# Substitutions in a minibinder against uracil phosphoribosyltransferase

The target is uracil phosphoribosyltransferase from *Methanothermobacter thermautotrophicus*.

Target sequence: MDGERMMLRVIDNLIVREKLTTIRCRGIDPASFRRGVTDIGRYMAYEFADTLKWREVEVETPLGTASGVEITDRDRIVLLSILRASLPFTEGVMKVFPEAEHGIIGARRSDEPPFRVSIDYIRVPELDDKILVIADPMLATGNTMIGILEALEAHGSPARTVVFNIISSRMGLDRVLQRGIDVYTCGVEEEVNDMGYIVPGLGDAGDLAFGRPSD

Starting binder sequence: SNDEALRRLLAEVRAVRKEEGSGGSPITLALLDFIEASALYALDSDSEKRKKDLLEAAREMKKAIQ

Structure prediction before any mutation:
């Protein structure tokens, strides 16, 4: 089927690249990190929106009738947040798609190899025939994303699944693309260290956004 | 246990809210309220109060997004 190719979109917009540079800087404060992540989420949603179905419409202005457009896929979008790091990221996406239904996933990764993932909490709407958008700032080993995709199988069969990342490893990216899932990312990096972190990456996005949790 | 996971989720939500502070994004704060209400309802699904709170949180989330 020629029309169903796996797709990777690497965002090359200069403003986005500058924002990525800023959020990666050692010593960034949490509020600045959250704002940058939100801004990237908004821009990525604009890039994604160009792939949605739409129709021509007419609109009445104070001075006459003008041609316009209406996105017809808006009501089919389901946006998933993965606690905690994805919250500012999905905030940016929601500014573009305020009508989107929203799902919430709490997931944990083990601190020890093989870094197994448990889904602590899942609340999602019915996914049949929806356009599912999963926003997660970092795609490192891919364990968390694959675990989430597997858990979501019980919640319906989306017509389309798209993953939004800020930084993706080659390893994690290949695992997601092999499942026939489109990925939007701001960067692809080759190294994942022994702790499961992308290098040079940016660090722990949850900690950068919200501080280290109390033990 | 499932209850332990839900209580850990609640603790995470409360910690994120504290870091976000009173000047935080209305959308993020509304999402946190919705997550909290969802977890509380899951811990006691027979509670009419928690069901009402969840429905109110969902309405407030829609308002915050617009």
């Amino acid at each position: 089927m020629d029309g169903e190719r796996m797709m990777l979109r690497v965002i090359d917009n200069l403003i986005v690249r500058e924002k990525l540079t800023t959020i990666r800087c050692r010593g960034i404060d949490p509020a600045s990190f959250r704002r940058g992540v939100t801004d990237i989420g908004r821009y990525m949603a604009y890039e994604f929106a160009d792939t949605l179905k739409w129709r021509e419409v007419e609109v009445e202005t104070p001075l006459g009738t003008a041609s316009g457009v209406e996105i017809t896929d808006r009501d089919r979008i389901v946006l998933l947040s993965i606690l905690r790091a994805s919250l500012p990221f999905t905030e940016g996406v929601m500014k573009v798609f305020p009508e989107a239904e929203h799902g919430i996933i709490g997931a944990r990764r083990s601190d020890e190899p093989p870094f197994r993932v448990s889904i602590d909490y899942i609340r999602v709407p019915e996914l049949d025939d929806k356009i599912l958008v999963i926003a997660d700032p970092m795609l490192a080993t891919g364990n968390t994303m694959i675990g989430i995709l597997e858990a979501l199988e019980a919640h319906g069969s989306p017509a389309r699944t798209v993953v939004f990342n800020i930084i993706s490893s080659r390893m994690g990216l290949d695992r997601v693309l092999q499942r026939g899932i489109d990925v939007y990312t701001c960067g692809v990096e080759e190294e994942v260290n022994d702790m499961g972190y992308i290098v040079p990456g940016l660090g722990d996005a949850g900690d950068l956004a919200f501080g280290r949790p109390s033990d | 246990s499932n209850d332990e996971a839900l209580r850990r989720l609640l603790a995470e939500v409360r910690a994120v809210r504290k870091e976000e502070g009173s000047g935080g994004s209305p959308i993020t704060l509304a999402l946190l309220d919705f997550i909290e209400a969802s977890a509380l309802y899951a811990l006691d699904s027979d509670s009419e109060k928690r069901k009402k709170d969840l429905l109110e949180a969902a309405r407030e989330m829609k308002k915050a997004i617009q």

All structures and binding effects described here, however plausible, are computed predictions rather than measurements.

## Helix 1 and target R84 and R34

The E12Y variant underperforms the starting design in silico. In the binder's first helix, E12 lies against target R84 and forms a salt bridge with it. Tyrosine cannot supply that negative charge, a likely reason for the decline, although the variant yields no reliable model of the complex.

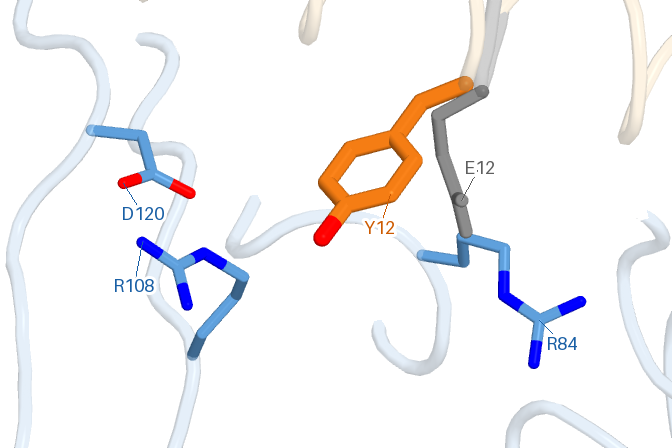
E12Y near target R84, R108 and D120, with the old side chain in gray, the new one in orange and target residues in blue. Only one of the repeated predictions is pictured each time, with dashes for its possible hydrogen bonds; the text follows the consensus of the predictions, so the two can differ.

E12A+E20N also scores below the starting design. The substitutions remove the binder carboxylates that pair with target R84 and R34, respectively. The docking is again uncertain and the effects cannot be separated, but both unsuccessful variants lack E12.

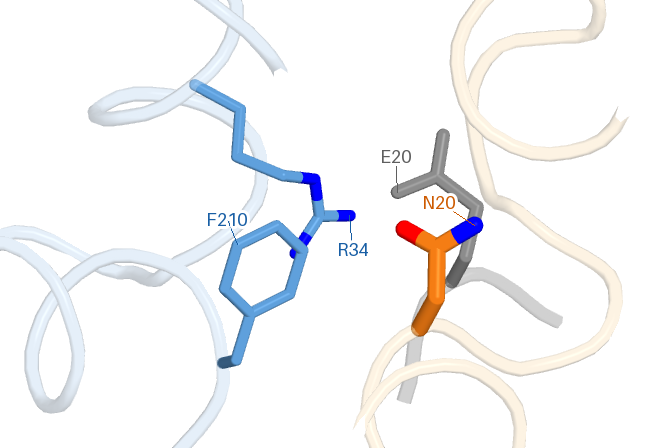
E20N with target R34 and F210.

## Around target Y121 and F210

A39L is predicted to bind far better and becomes the best design so far. Binder A39, in helix 2, only grazes target Y121, whereas leucine reaches the ring, plausibly filling a gap with nonpolar surface. Helix 1 contacts change too: binder L9 trades target L83 for G106 and D120, while binder V13 picks up L83.

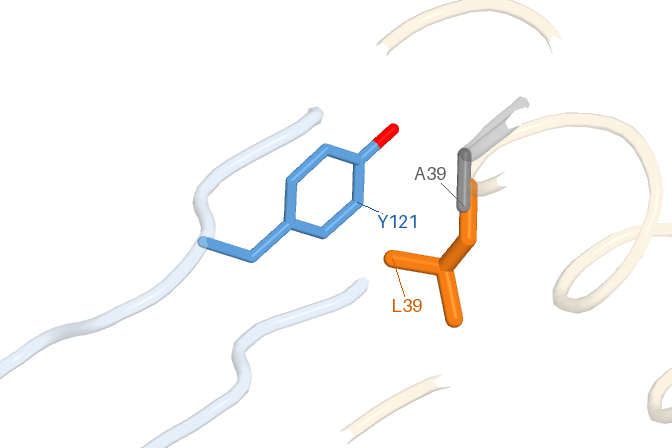
A39L with target Y121.

Added to this design, E20V is favored by the calculation and is carried forward. The helix 1 position gives up its salt bridge with target R34 to rest against target F210, and binder L9 loses contact with target Y121. A nonpolar contact with the aromatic ring appears to be worth more here than the ion pair.

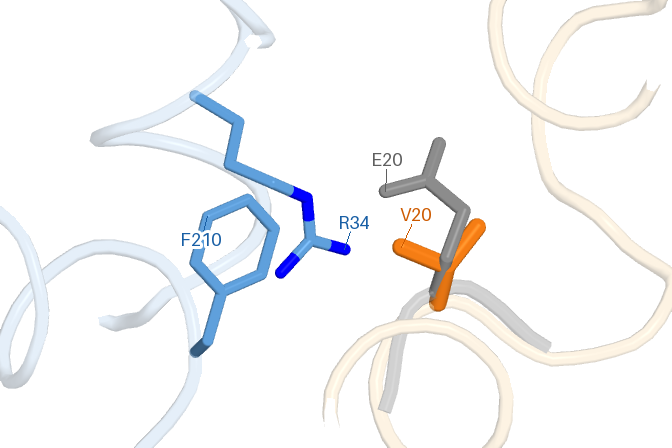
E20V with target R34 and F210.

L6N+R8E scores far below the best design so far. Binder E8 turns a close approach of like charges into a salt bridge with target R108, but forfeits the bridge that R8 makes with target D120. Meanwhile, the polar N6 only brushes target D120 and Y121, and binder S38 stops packing against Y121. Looser packing around that ring may contribute, though neither substitution is tested alone.

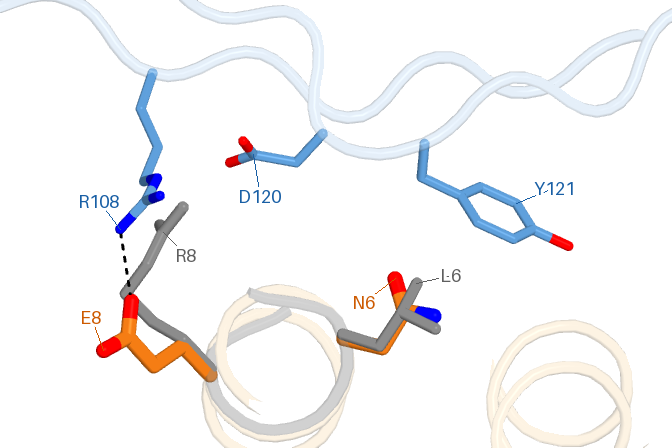
L6N+R8E with target R108, D120 and Y121.

With L9K+V16W, the design is predicted to bind much worse. In helix 1, L9 sits against target G106 and D120, and V16 against target R84 and F210. Burying a charge at the first site or crowding the second could be responsible, but no dependable binding mode emerges to distinguish them.

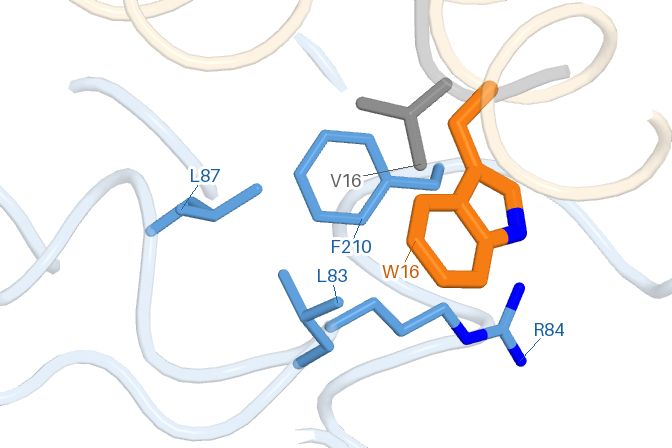
V16W with target L83, R84, L87 and F210.

## Helix 2, its preceding loop and the binder's ends

S25N+F34H is far inferior by the score. Binder S25, in the loop before helix 2, hydrogen-bonds to target E91, and binder F34 covers target I104. Asparagine changes the reach of the hydrogen-bonding group, and histidine brings polarity to a nonpolar contact. Either could matter, as the variant cannot be placed with confidence.

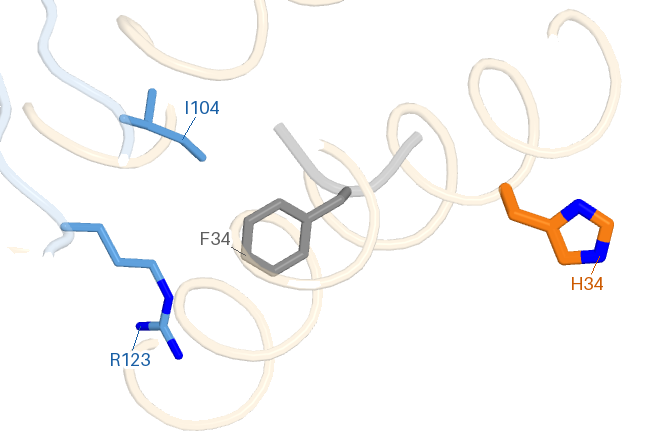
F34H with target I104 and R123, the variant laid onto the earlier design's pose.

R8Y+Q66W underperforms in silico. Binder Y8 lies against target R108 without charge repulsion, but cannot keep the salt bridge to target D120. At the binder's C terminus, tryptophan extends a marginal contact with target P98 into packing against P98 and E99. These new contacts do not add up to a net gain.

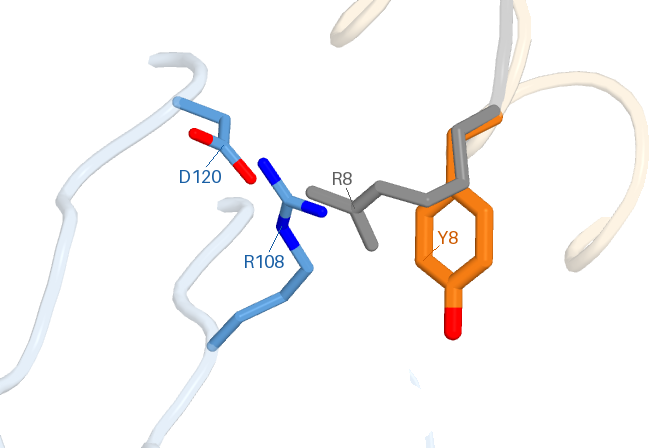
R8Y with target R108 and D120.

The calculation also disfavors L32Q+Q66V. Binder L32, in helix 2, and Q66 make only glancing contact with target L87 and P98, and neither replacement touches the target consistently. Binder V20 and I27 gain contacts with target R34 and M94, respectively, so the contacts offer little explanation for the decline.

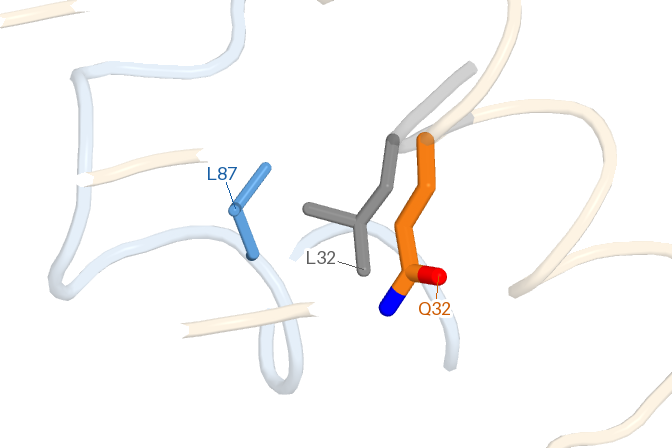
L32Q with target L87.

## Around target D120, L87 and E91

A5K+T28M outperforms the best design so far in silico, and both substitutions are kept. Binder K5, in helix 1, retains the packing against target D120 and adds a salt bridge to it. In helix 2, M28 exchanges threonine's hydrogen bond to target E91 for nonpolar contact with target L87 and P88. Binder L9 regains target Y121, while binder L31 loses target H102. Both new side chains suit their neighbors, and this variant cannot divide the credit.

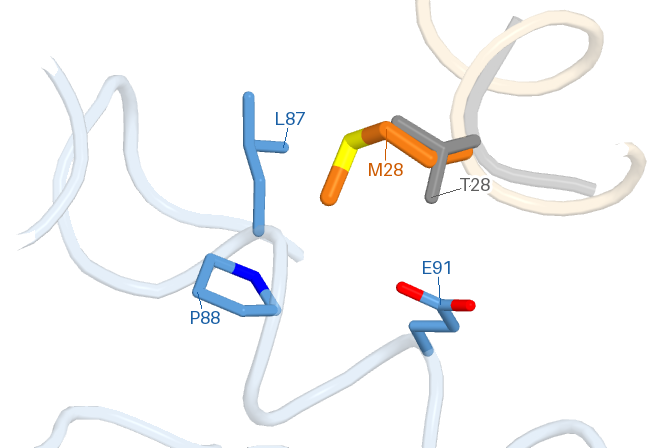
T28M with target L87, P88 and E91.

M28V scores below this new design. The shorter, branched valine contacts target E91 instead of L87 and P88. This suggests that methionine helps by reaching the nonpolar patch, and that hydrophobicity without length is insufficient.

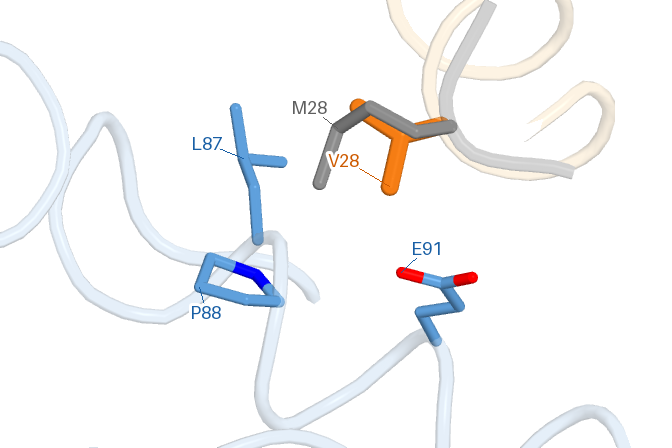
M28V with target L87, P88 and E91.

For L9Y+L32H, binding is predicted to be far worse. Binder Y9 hydrogen-bonds to target D120 and the backbone of target A107, and touches target L83 in place of Y121, while binder H32 has no consistent partner. The salt bridges from binder E12 to target R84 and from binder R8 to target D120 both disappear, although binder E19 gains one with target R34. The larger ring may unseat helix 1, but a cost from replacing L32 is also possible.

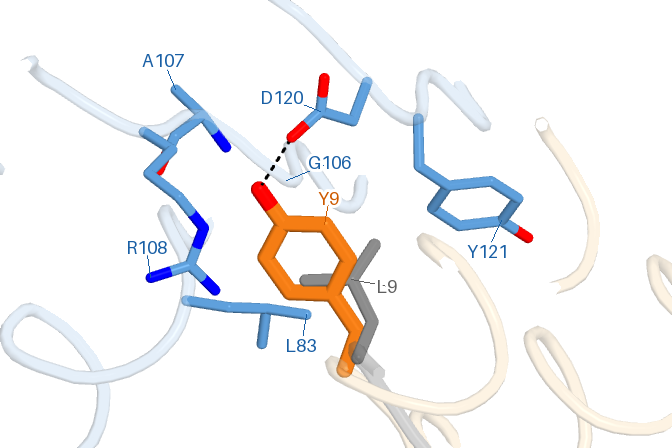
L9Y with target L83, G106, A107, R108, D120 and Y121.

I27V+Y41W scores about level with the best design so far and is not adopted. In helix 2, V27 keeps the contact with target E91 but no longer reaches target K95. Binder W41, like the tyrosine before it, only skims target R123. Unless the effects cancel, both changes are tolerated.

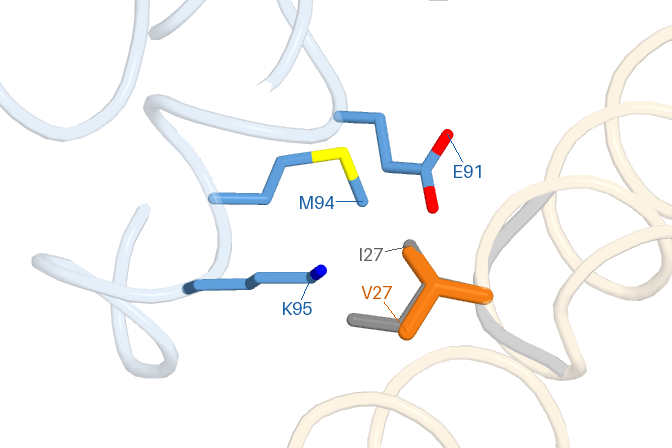
I27V with target E91, M94 and K95.

## Near target F210, I104 and R108

E19V+F34L is neither favored nor disfavored by the calculation, and is not kept. Binder V19, in helix 1, rests on target F210 as glutamate does. Binder L34 makes only light contact with target H102 and I104, while binder L31 and M61 gain contacts with target H102 and M94, respectively. These may offset the loss of the phenyl ring.

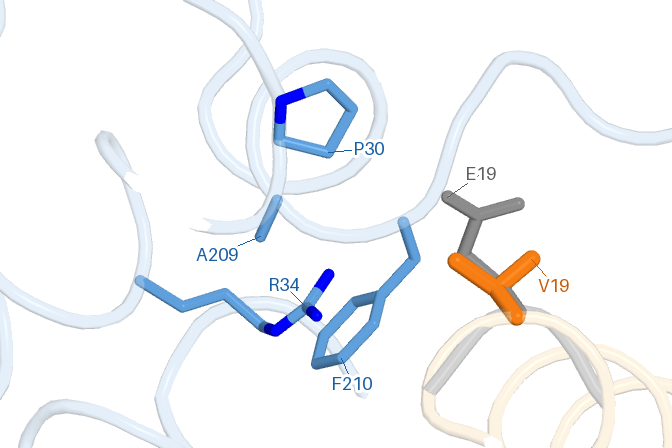
E19V with target P30, R34, A209 and F210.

S38L+Y41E underperforms by a wide margin in silico. Binder S38, in helix 2, fits against target Y121 and shares a backbone hydrogen bond with it. Leucine may be too bulky for so close an approach. Binder E41 could in principle pair with target R123, but the variant has no trustworthy docked structure in which to check either idea.

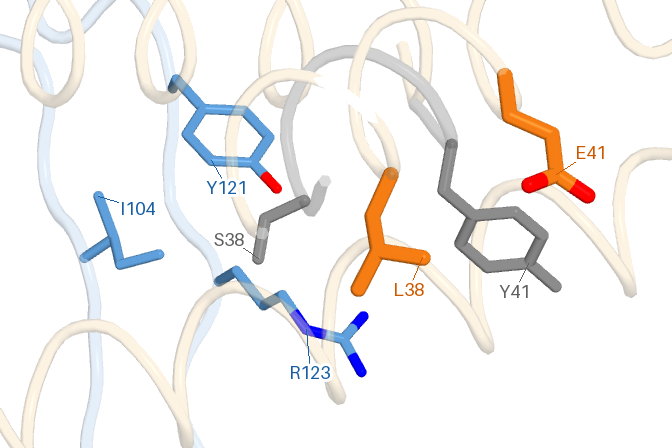
S38L+Y41E with target I104, Y121 and R123, the variant laid onto the earlier design's pose.

R8Y on its own scores about the same as the best design so far and is not adopted. Tyrosine preserves the packing against target R108 and removes both the nearby like charge and the salt bridge to target D120, effects that may balance. The earlier decline with R8Y+Q66W could therefore stem from W66, or from the absence of binder K5 as another partner for D120.

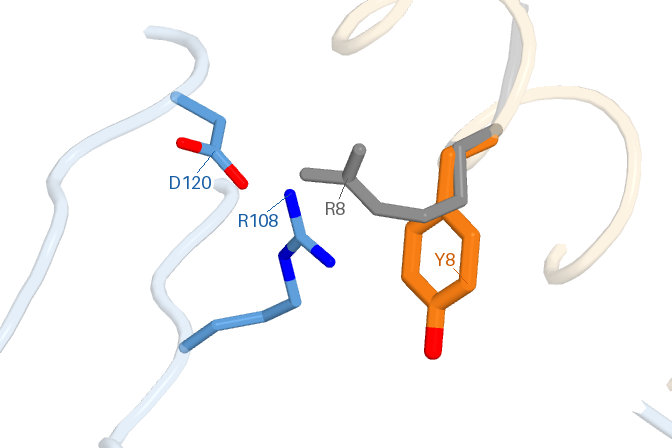
R8Y with target R108 and D120.

E19V alone likewise leaves predicted binding essentially unchanged and is not kept. Contact with target F210 persists, and binder I27 and M61 replace L31 against target M94. The charge at binder position 19 seems dispensable, and the similar result for E19V+F34L suggests that F34L is roughly neutral too.

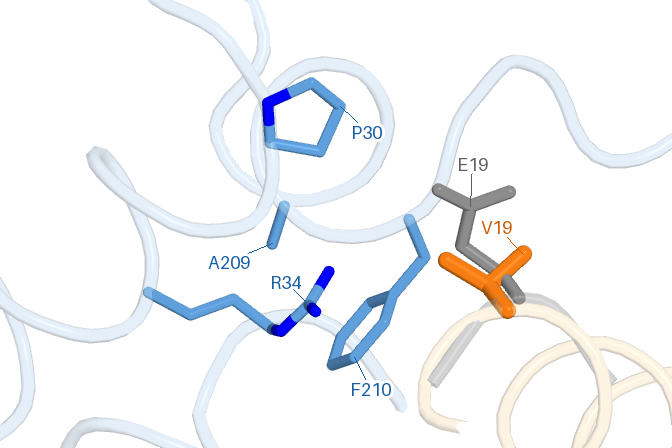
E19V with target P30, R34, A209 and F210.

## The resulting complex

The best design overall carries A5K+E20V+T28M+A39L. It is predicted to bind far better than the starting design, with a confidently modelled interface.

Final binder sequence: SNDEKLRRLLAEVRAVRKEVGSGGSPIMLALLDFIEASLLYALDSDSEKRKKDLLEAAREMKKAIQ

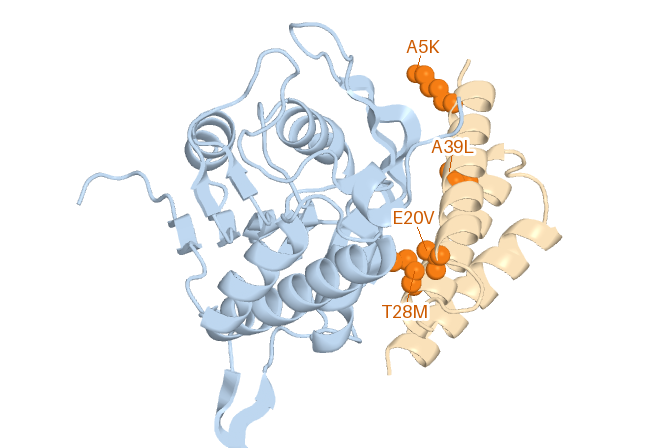
The final complex, with the target in pale blue, the binder in pale orange and side chains that differ from the start as orange spheres.

## What the target wants from a binder

The predictions favor nonpolar side chains sized to reach the target's hydrophobic patches. The clearest case is leucine at binder position 39 against target Y121, followed by valine at 20 against target F210 and methionine at 28 against target L87 and P88. Among charged groups, they favor glutamate at binder position 12 opposite target R84. Lysine at 5, opposite target D120, is compatible with a better design, although its own contribution is unresolved.

On evidence from paired substitutions only, the predictions also favor keeping binder L6, L9 and a small residue at 38 around target Y121, along with V16 near target R84 and F210, S25 beside target E91, L32 and a nonpolar residue at 34. Binder positions 8, 19, 27 and 41 accept some replacements without gain.

The calculations argue against removing the charge at binder position 12, shortening 28 to valine, and introducing bulk or polarity at the closely packed positions. New hydrogen bonds or salt bridges are no guarantee of better predicted binding, particularly when existing contacts are lost with them.